Nanobody variants against a Streptomyces helix-turn-helix protein

Target, a helix-turn-helix domain-containing protein from Streptomyces: MEEQAFNTAVAGLIREARKRAGVTQVYLGRRAGLSRGSIANIEAGTQVPPLYRLALIALALNVQPAELLPPLQPDEAADLPARHAADVAAVWAQASKMRGDHGEG

Starting nanobody binder, numbered sequentially along the chain: QVQLVESGGGLVQAGGSLRLSCAASGSISSIIAMGWYRQAPGKQRELVAAIFSDGGINYADSVKGRFTLSRDNAKNTVYLQMNSLKPEDTAVYYCNVFTRRSYWGQGTQVTVSS

The site centered on a target helix carrying Q4, A5, T8, A9, G12, L13 and E16, with further contacts around A44 and P70. The binder met it with all three CDR loops and framework residues Y37 and L47. All structures and binding outcomes here were computed, and none was measured.

Variant 1. F52->G, D54->H and F98->L together appeared, in the model, to impair binding greatly. In CDR2, F52 had lain against target T8 and G12, while D54 had hydrogen-bonded through its backbone to target E16, despite their like charges. F98 in CDR3 had covered target A5, F6, A9 and P70. No reliable complex emerged, perhaps because removing both phenyl rings cost too much nonpolar contact. The starting design was kept.

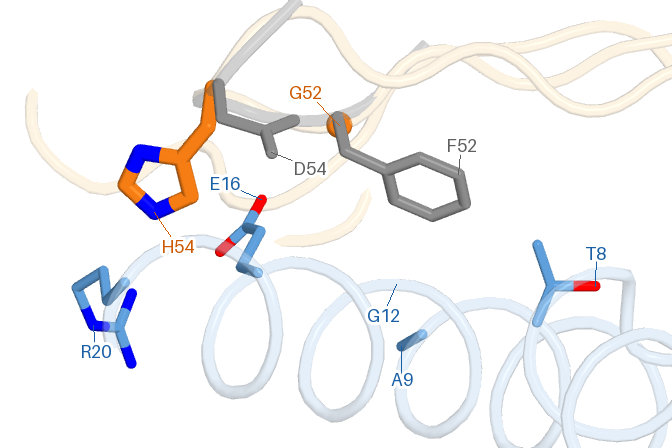
D54->H and F52->G overlaid on the earlier pose near target T8, G12 and E16, with old side chains gray, new ones orange and target residues blue. Only one of the repeated predictions is pictured each time, with dashes for its possible hydrogen bonds; the text goes by what most predictions agree on, which may be fewer bonds.

Variant 2. Next to the starting design, the variant with G56->A and S102->I was predicted to bind better. Position 56 in CDR2 only grazed target R15 either way. In CDR3, S102 had hardly reached target A5, whereas isoleucine packed against M1 and A5, plausibly a better match for those nonpolar side chains. The pose also shifted: binder I32 moved from target A9, L13 and P70 to G12 and E16, and binder R45 reached target E2. Both replacements were carried forward.

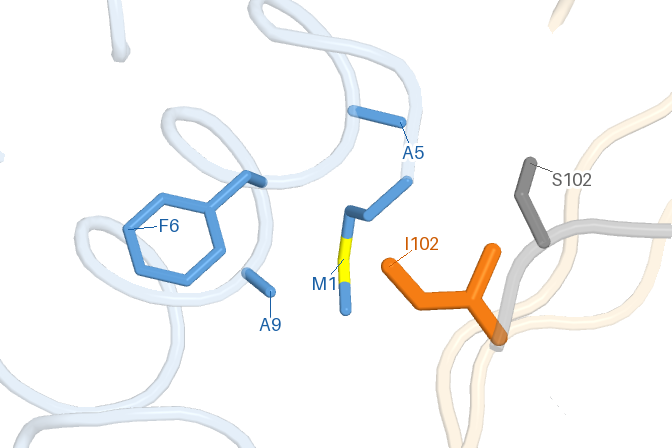
S102->I beside target M1, A5, F6 and A9.

Variant 3. For N58->D with I102->S, the model expected binding to fall sharply. N58 in CDR2 had hydrogen-bonded to the backbone of target A44, and aspartate lacks the amide that can donate such a bond. Serine also undid the recent enlargement at 102. With no dependable pose, the two effects could not be separated, and variant 2 remained the best design so far.

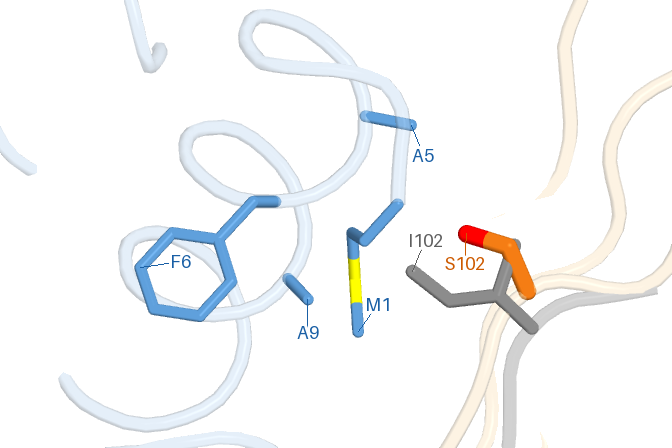
I102->S overlaid on the earlier pose near target M1, A5 and A9.

Variant 4. A33->V with A56->G on the target: a probable improvement in predicted binding. A33 in CDR1 had scarcely met target T8, but valine packed against it, presumably filling a small gap. Binder Y37 also gained a hydrogen bond to the backbone of target A5. Position 56, back to glycine, still only brushed target R15, suggesting that its methyl group had mattered little. Both replacements were kept.

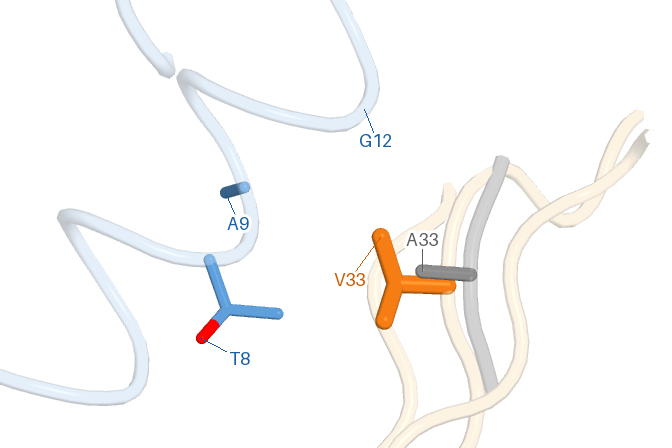
A33->V beside target T8, A9 and G12.

Variant 5. The combination of V33->L and F98->L was modelled as a strongly affinity-reducing change. V33 had rested on target T8, and F98 now lay on target A9, L13 and P70. The variant could not be placed with confidence. Both leucines preserved hydrophobic character, so shape may have been the problem: a longer side chain at 33 and no flat ring at 98. Variant 4 stood.

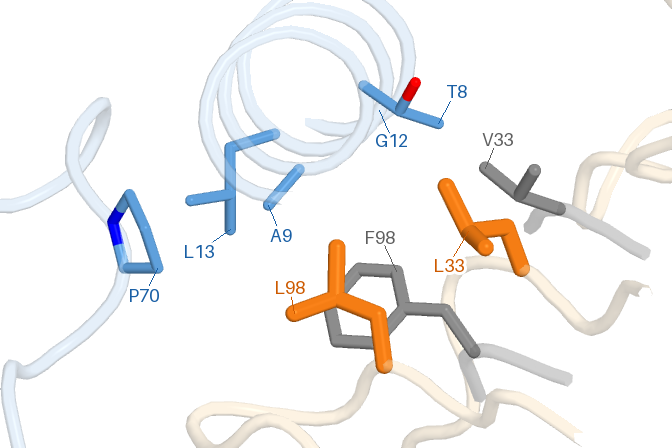
F98->L and V33->L near target T8, A9, L13 and P70.

Variant 6. Swapped into the best design so far, F52->L, G56->F and N58->Y greatly impaired predicted binding. F52 had spread across target T8, A11, G12, R15 and A44, where the small alanines and glycine left room for a ring. Leucine offered less surface there, while new rings at 56 and 58 added bulk near target R15 and in place of the bond to A44. No settled pose was available to test these explanations, and the variant was dropped.

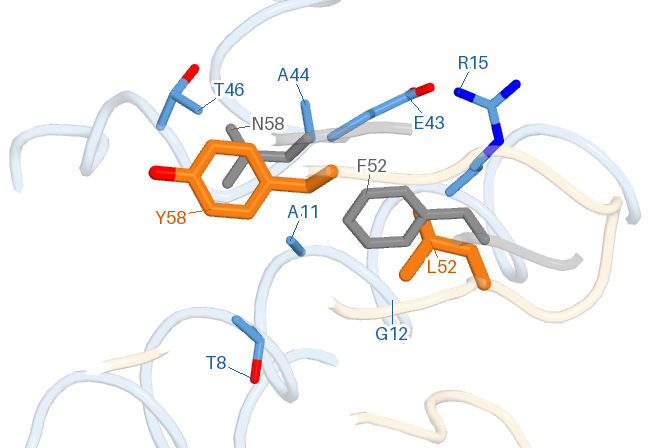
F52->L and N58->Y near target T8, G12, R15 and A44.

Variant 7. F52->Y with F98->R appeared to weaken modelled binding severely. Tyrosine added a hydroxyl to the ring lying over target G12, and arginine brought a charge to the position facing target A9, L13 and P70. Burying that charge seemed the likelier difficulty, but the model gave no trustworthy complex and tyrosine was not tested alone. Neither was retained.

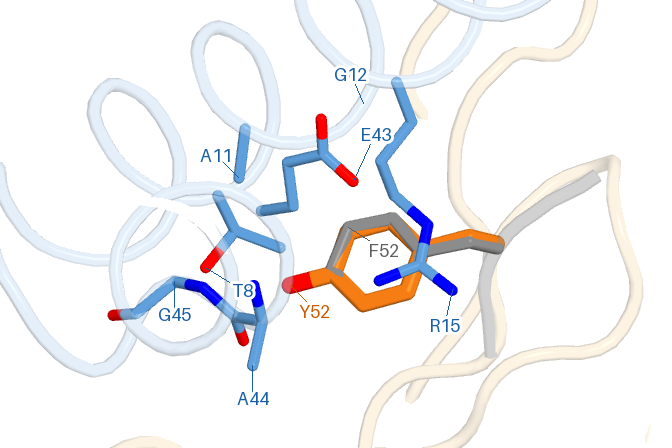
F52->Y overlaid on the earlier pose near target T8, G12, R15 and A44.

Variant 8. Next to the best design so far, the variant with I28->T, S29->F and I102->F was predicted to bind better. CDR1 positions 28 and 29 made no consistent target contact before or after. I102 had by then been packing only on target A5, whereas phenylalanine reached M1, A5, A9 and P70. Extending the nonpolar contact beside F98 was the most plausible source of the gain, although indirect effects from CDR1 remained possible. Binder R101 lost its contact with target Q73. All three replacements were carried forward.

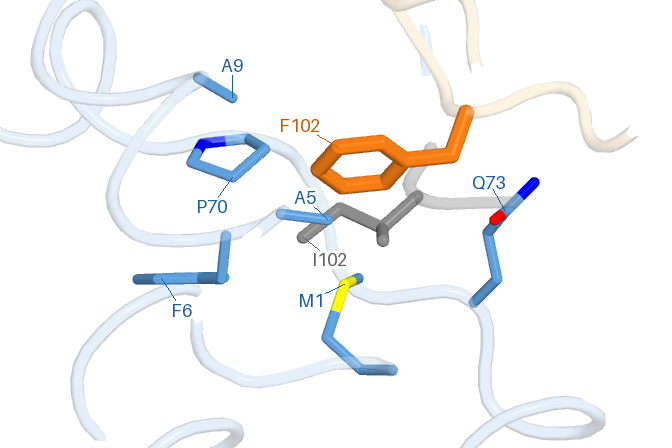
I102->F beside target M1, A5, A9 and P70.

Variant 9. For S53->T, N58->Y and F98->E, the model expected binding to drop steeply. S53 in CDR2 had hydrogen-bonded to target E16, and threonine kept a hydroxyl but added a methyl. Tyrosine removed the amide that bonded to target A44. Glutamate put a charge against target A9, L13 and P70, probably a poor trade for a phenyl ring. No convincing pose resulted, and variant 8 stayed in place.

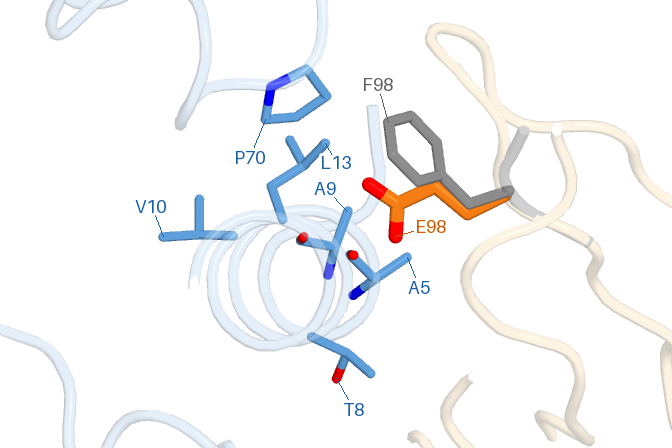
F98->E overlaid on the earlier pose near target A9, L13 and P70.

Variant 10. D54->Y, R100->Y and F102->Y on the target: a probable large impairment in predicted binding. D54 had been forming salt bridges with target R15 and K19, whereas tyrosine merely packed on R15. CDR3 position 100 moved from target E104 to L13. Y102 left target M1 but gained hydrogen bonds to the backbone of A5 and F6, and to Q73. Meanwhile, binder Y37 and N58 lost their bonds to the target backbone. The new interactions apparently did not repay the lost ones, and the variant was set aside.

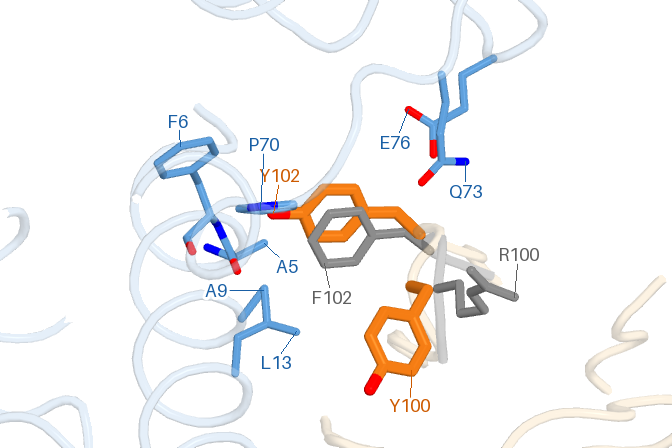
F102->Y and R100->Y near target A5, F6, L13, P70 and Q73.

Variant 11. Pairing N58->I with F98->L was, by prediction, a strongly affinity-reducing change. Isoleucine packed on target A44, but its side chain could not hydrogen-bond. L98 kept target A9 and L13 while losing P70. Binder V33 also came off target T8, and binder F52 off A44, suggesting that the whole interface had loosened. Neither replacement was kept.

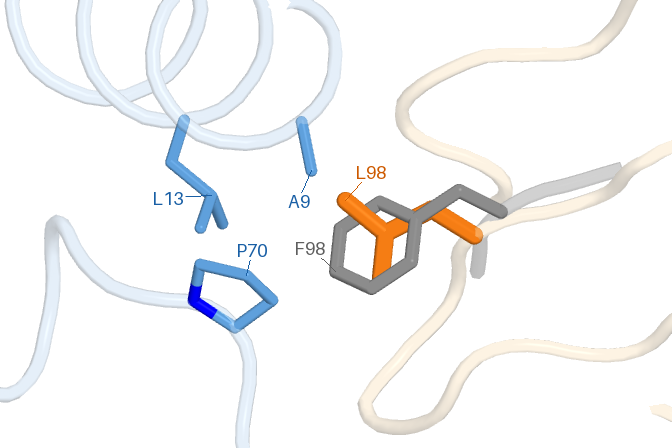
F98->L beside target A9, L13 and P70.

Variant 12. Swapped into the best design so far, F98->M and F102->M lowered predicted binding. M98 held target A9 and P70 but not L13, which binder I32 picked up. M102 retained only target A5. Flexible, nonpolar methionine seemed to cover this patch less fully than the rings had, though the setback was milder than that of variant 11. Both phenylalanines stayed.

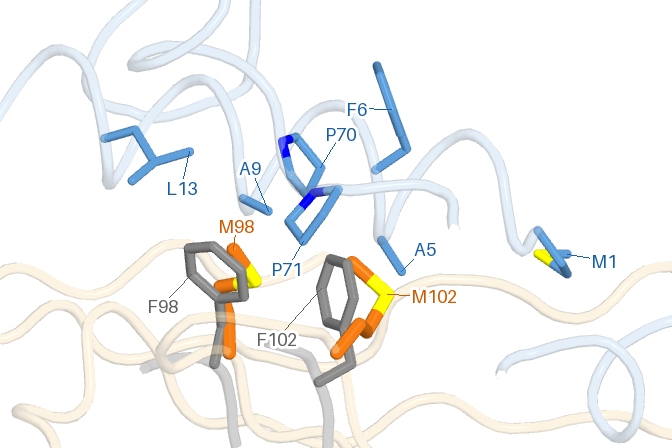
F102->M and F98->M near target M1, A5, A9, L13 and P70.

Variant 13. I32->Y with R100->Y appeared to impair computed binding greatly. In CDR1, I32 had packed on target G12 and E16, while tyrosine lay on L13 and E16. R100 had rested against target E104, but Y100 only skimmed P71. Losing a positive charge near that glutamate may have contributed, yet these modest contact changes did not explain so large a drop. The variant was dropped.

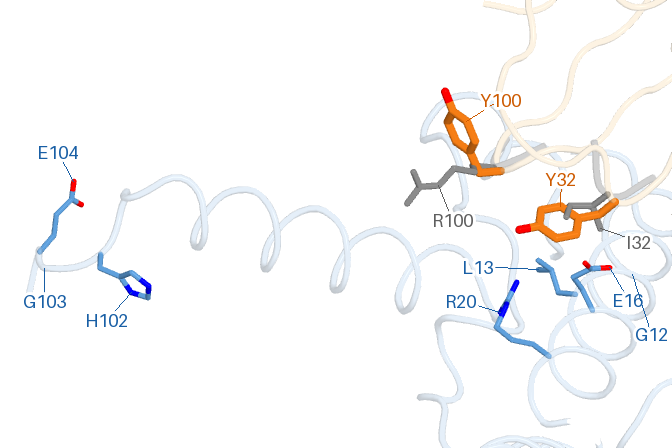
R100->Y and I32->Y near target G12, L13, E16 and E104.

Variant 14. Next to the best design so far, the variant with A50->R and F102->I was predicted to bind far worse. A50 in CDR2 had barely reached target T8. Arginine hydrogen-bonded to T8 and to the backbone of target A44 and G45, but binder N58 lost its own bond to A44. I102 gave up target M1, A9 and P70, keeping A5 and adding a backbone bond to Q73. The extra hydrogen bonds apparently did not offset the lost packing and the possible cost of burying arginine. Variant 8 held.

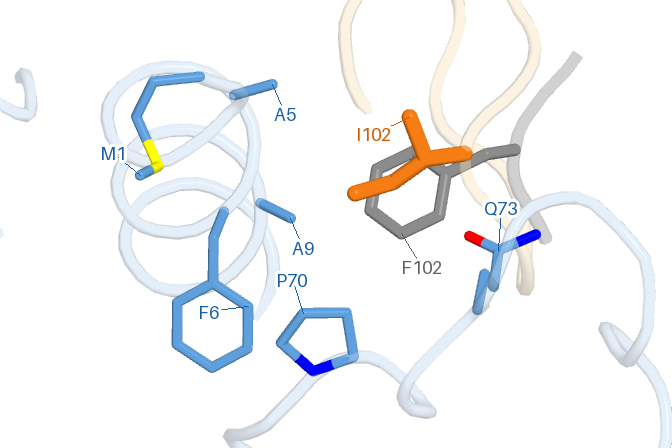
F102->I beside target M1, A5, A9, P70 and Q73.

Variant 15. For V33->L with F102->S, the model expected binding to fall a long way. L33 still packed on target T8, while S102 made only glancing contact with M1. Binder R45 gained a salt bridge to target E2 and binder R100 reached L13 and E67, but Y37 lost its bond to A5. Uncovering the nonpolar patch at 102 was the most visible cost, though leucine was not cleared of blame. Neither replacement was adopted.

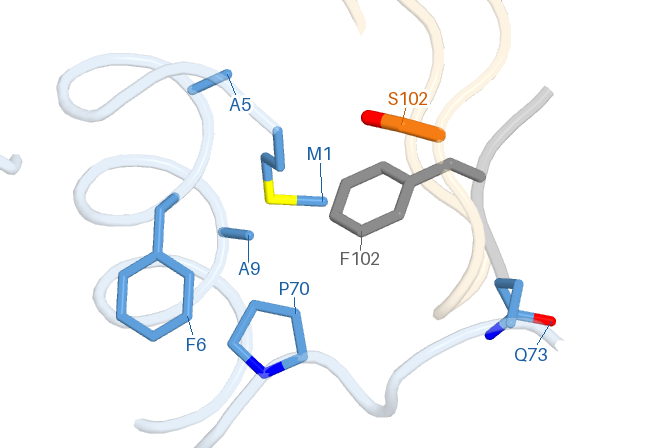
F102->S beside target M1, A5, A9 and P70.

Variant 16. F52->L, F98->Y and R101->G on the target: a probable large impairment in predicted binding. L52 kept target R15 and A44 but left T8, A11 and G12, and binder N58 lost its bond to A44. Y98 preserved the contacts of F98. Glycine at CDR3 position 101 removed a salt bridge with target E104. The losses at 52 and 101 therefore offered the readiest explanation, and the variant was not kept.

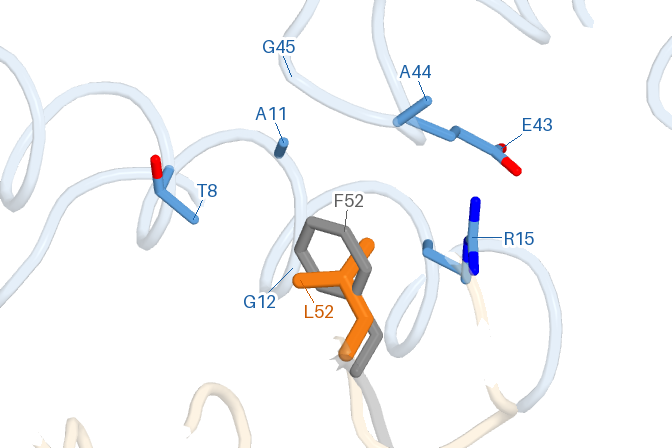
F52->L beside target T8, A11, G12, R15 and A44.

The best design overall was variant 8, carrying I28->T, S29->F, A33->V and S102->F relative to the start. It was predicted to bind far better than the starting nanobody, with moderate confidence in the modelled interface.

Final sequence: QVQLVESGGGLVQAGGSLRLSCAASGSTFSIIVMGWYRQAPGKQRELVAAIFSDGGINYADSVKGRFTLSRDNAKNTVYLQMNSLKPEDTAVYYCNVFTRRFYWGQGTQVTVSS

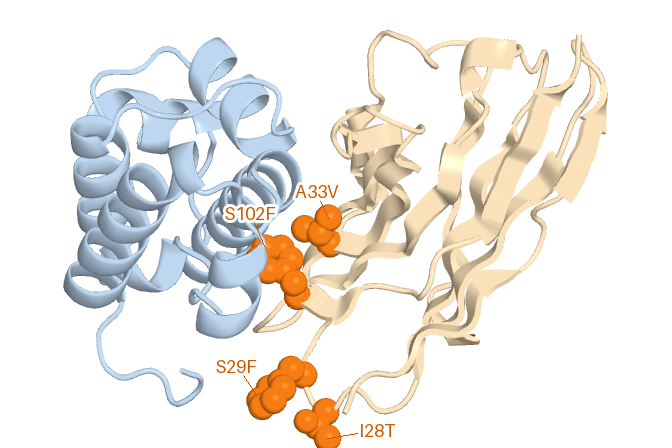
The whole final complex, with the target pale blue, the binder pale orange and side chains that differ from the start as orange spheres.

Because every variant combined replacements, the preferences at single positions remained inferences. The predictions favored phenylalanine at three binder positions: 52 over target T8, A11 and G12, 98 over A9, L13 and P70, and 102 over M1, A5, A9 and P70. Compact hydrophobic residues filled in around them, with I32 on target G12 and E16 and V33 on T8. Framework residues Y37, R45, L47 and W104 covered the target's N-terminal end.

Around that core, the predictions favored matched polar partners: binder S53 for target E16, D54 for R15 and K19, N58 for the A44 backbone, and R100 and R101 near target E104. They disfavored variants that shrank the three rings, put a charge at 98, placed arginine at 50, or traded the polar residues at 54, 58 and 100 for bulky, uncharged ones. New hydrogen bonds did not rescue variants that had given up existing packing or salt bridges.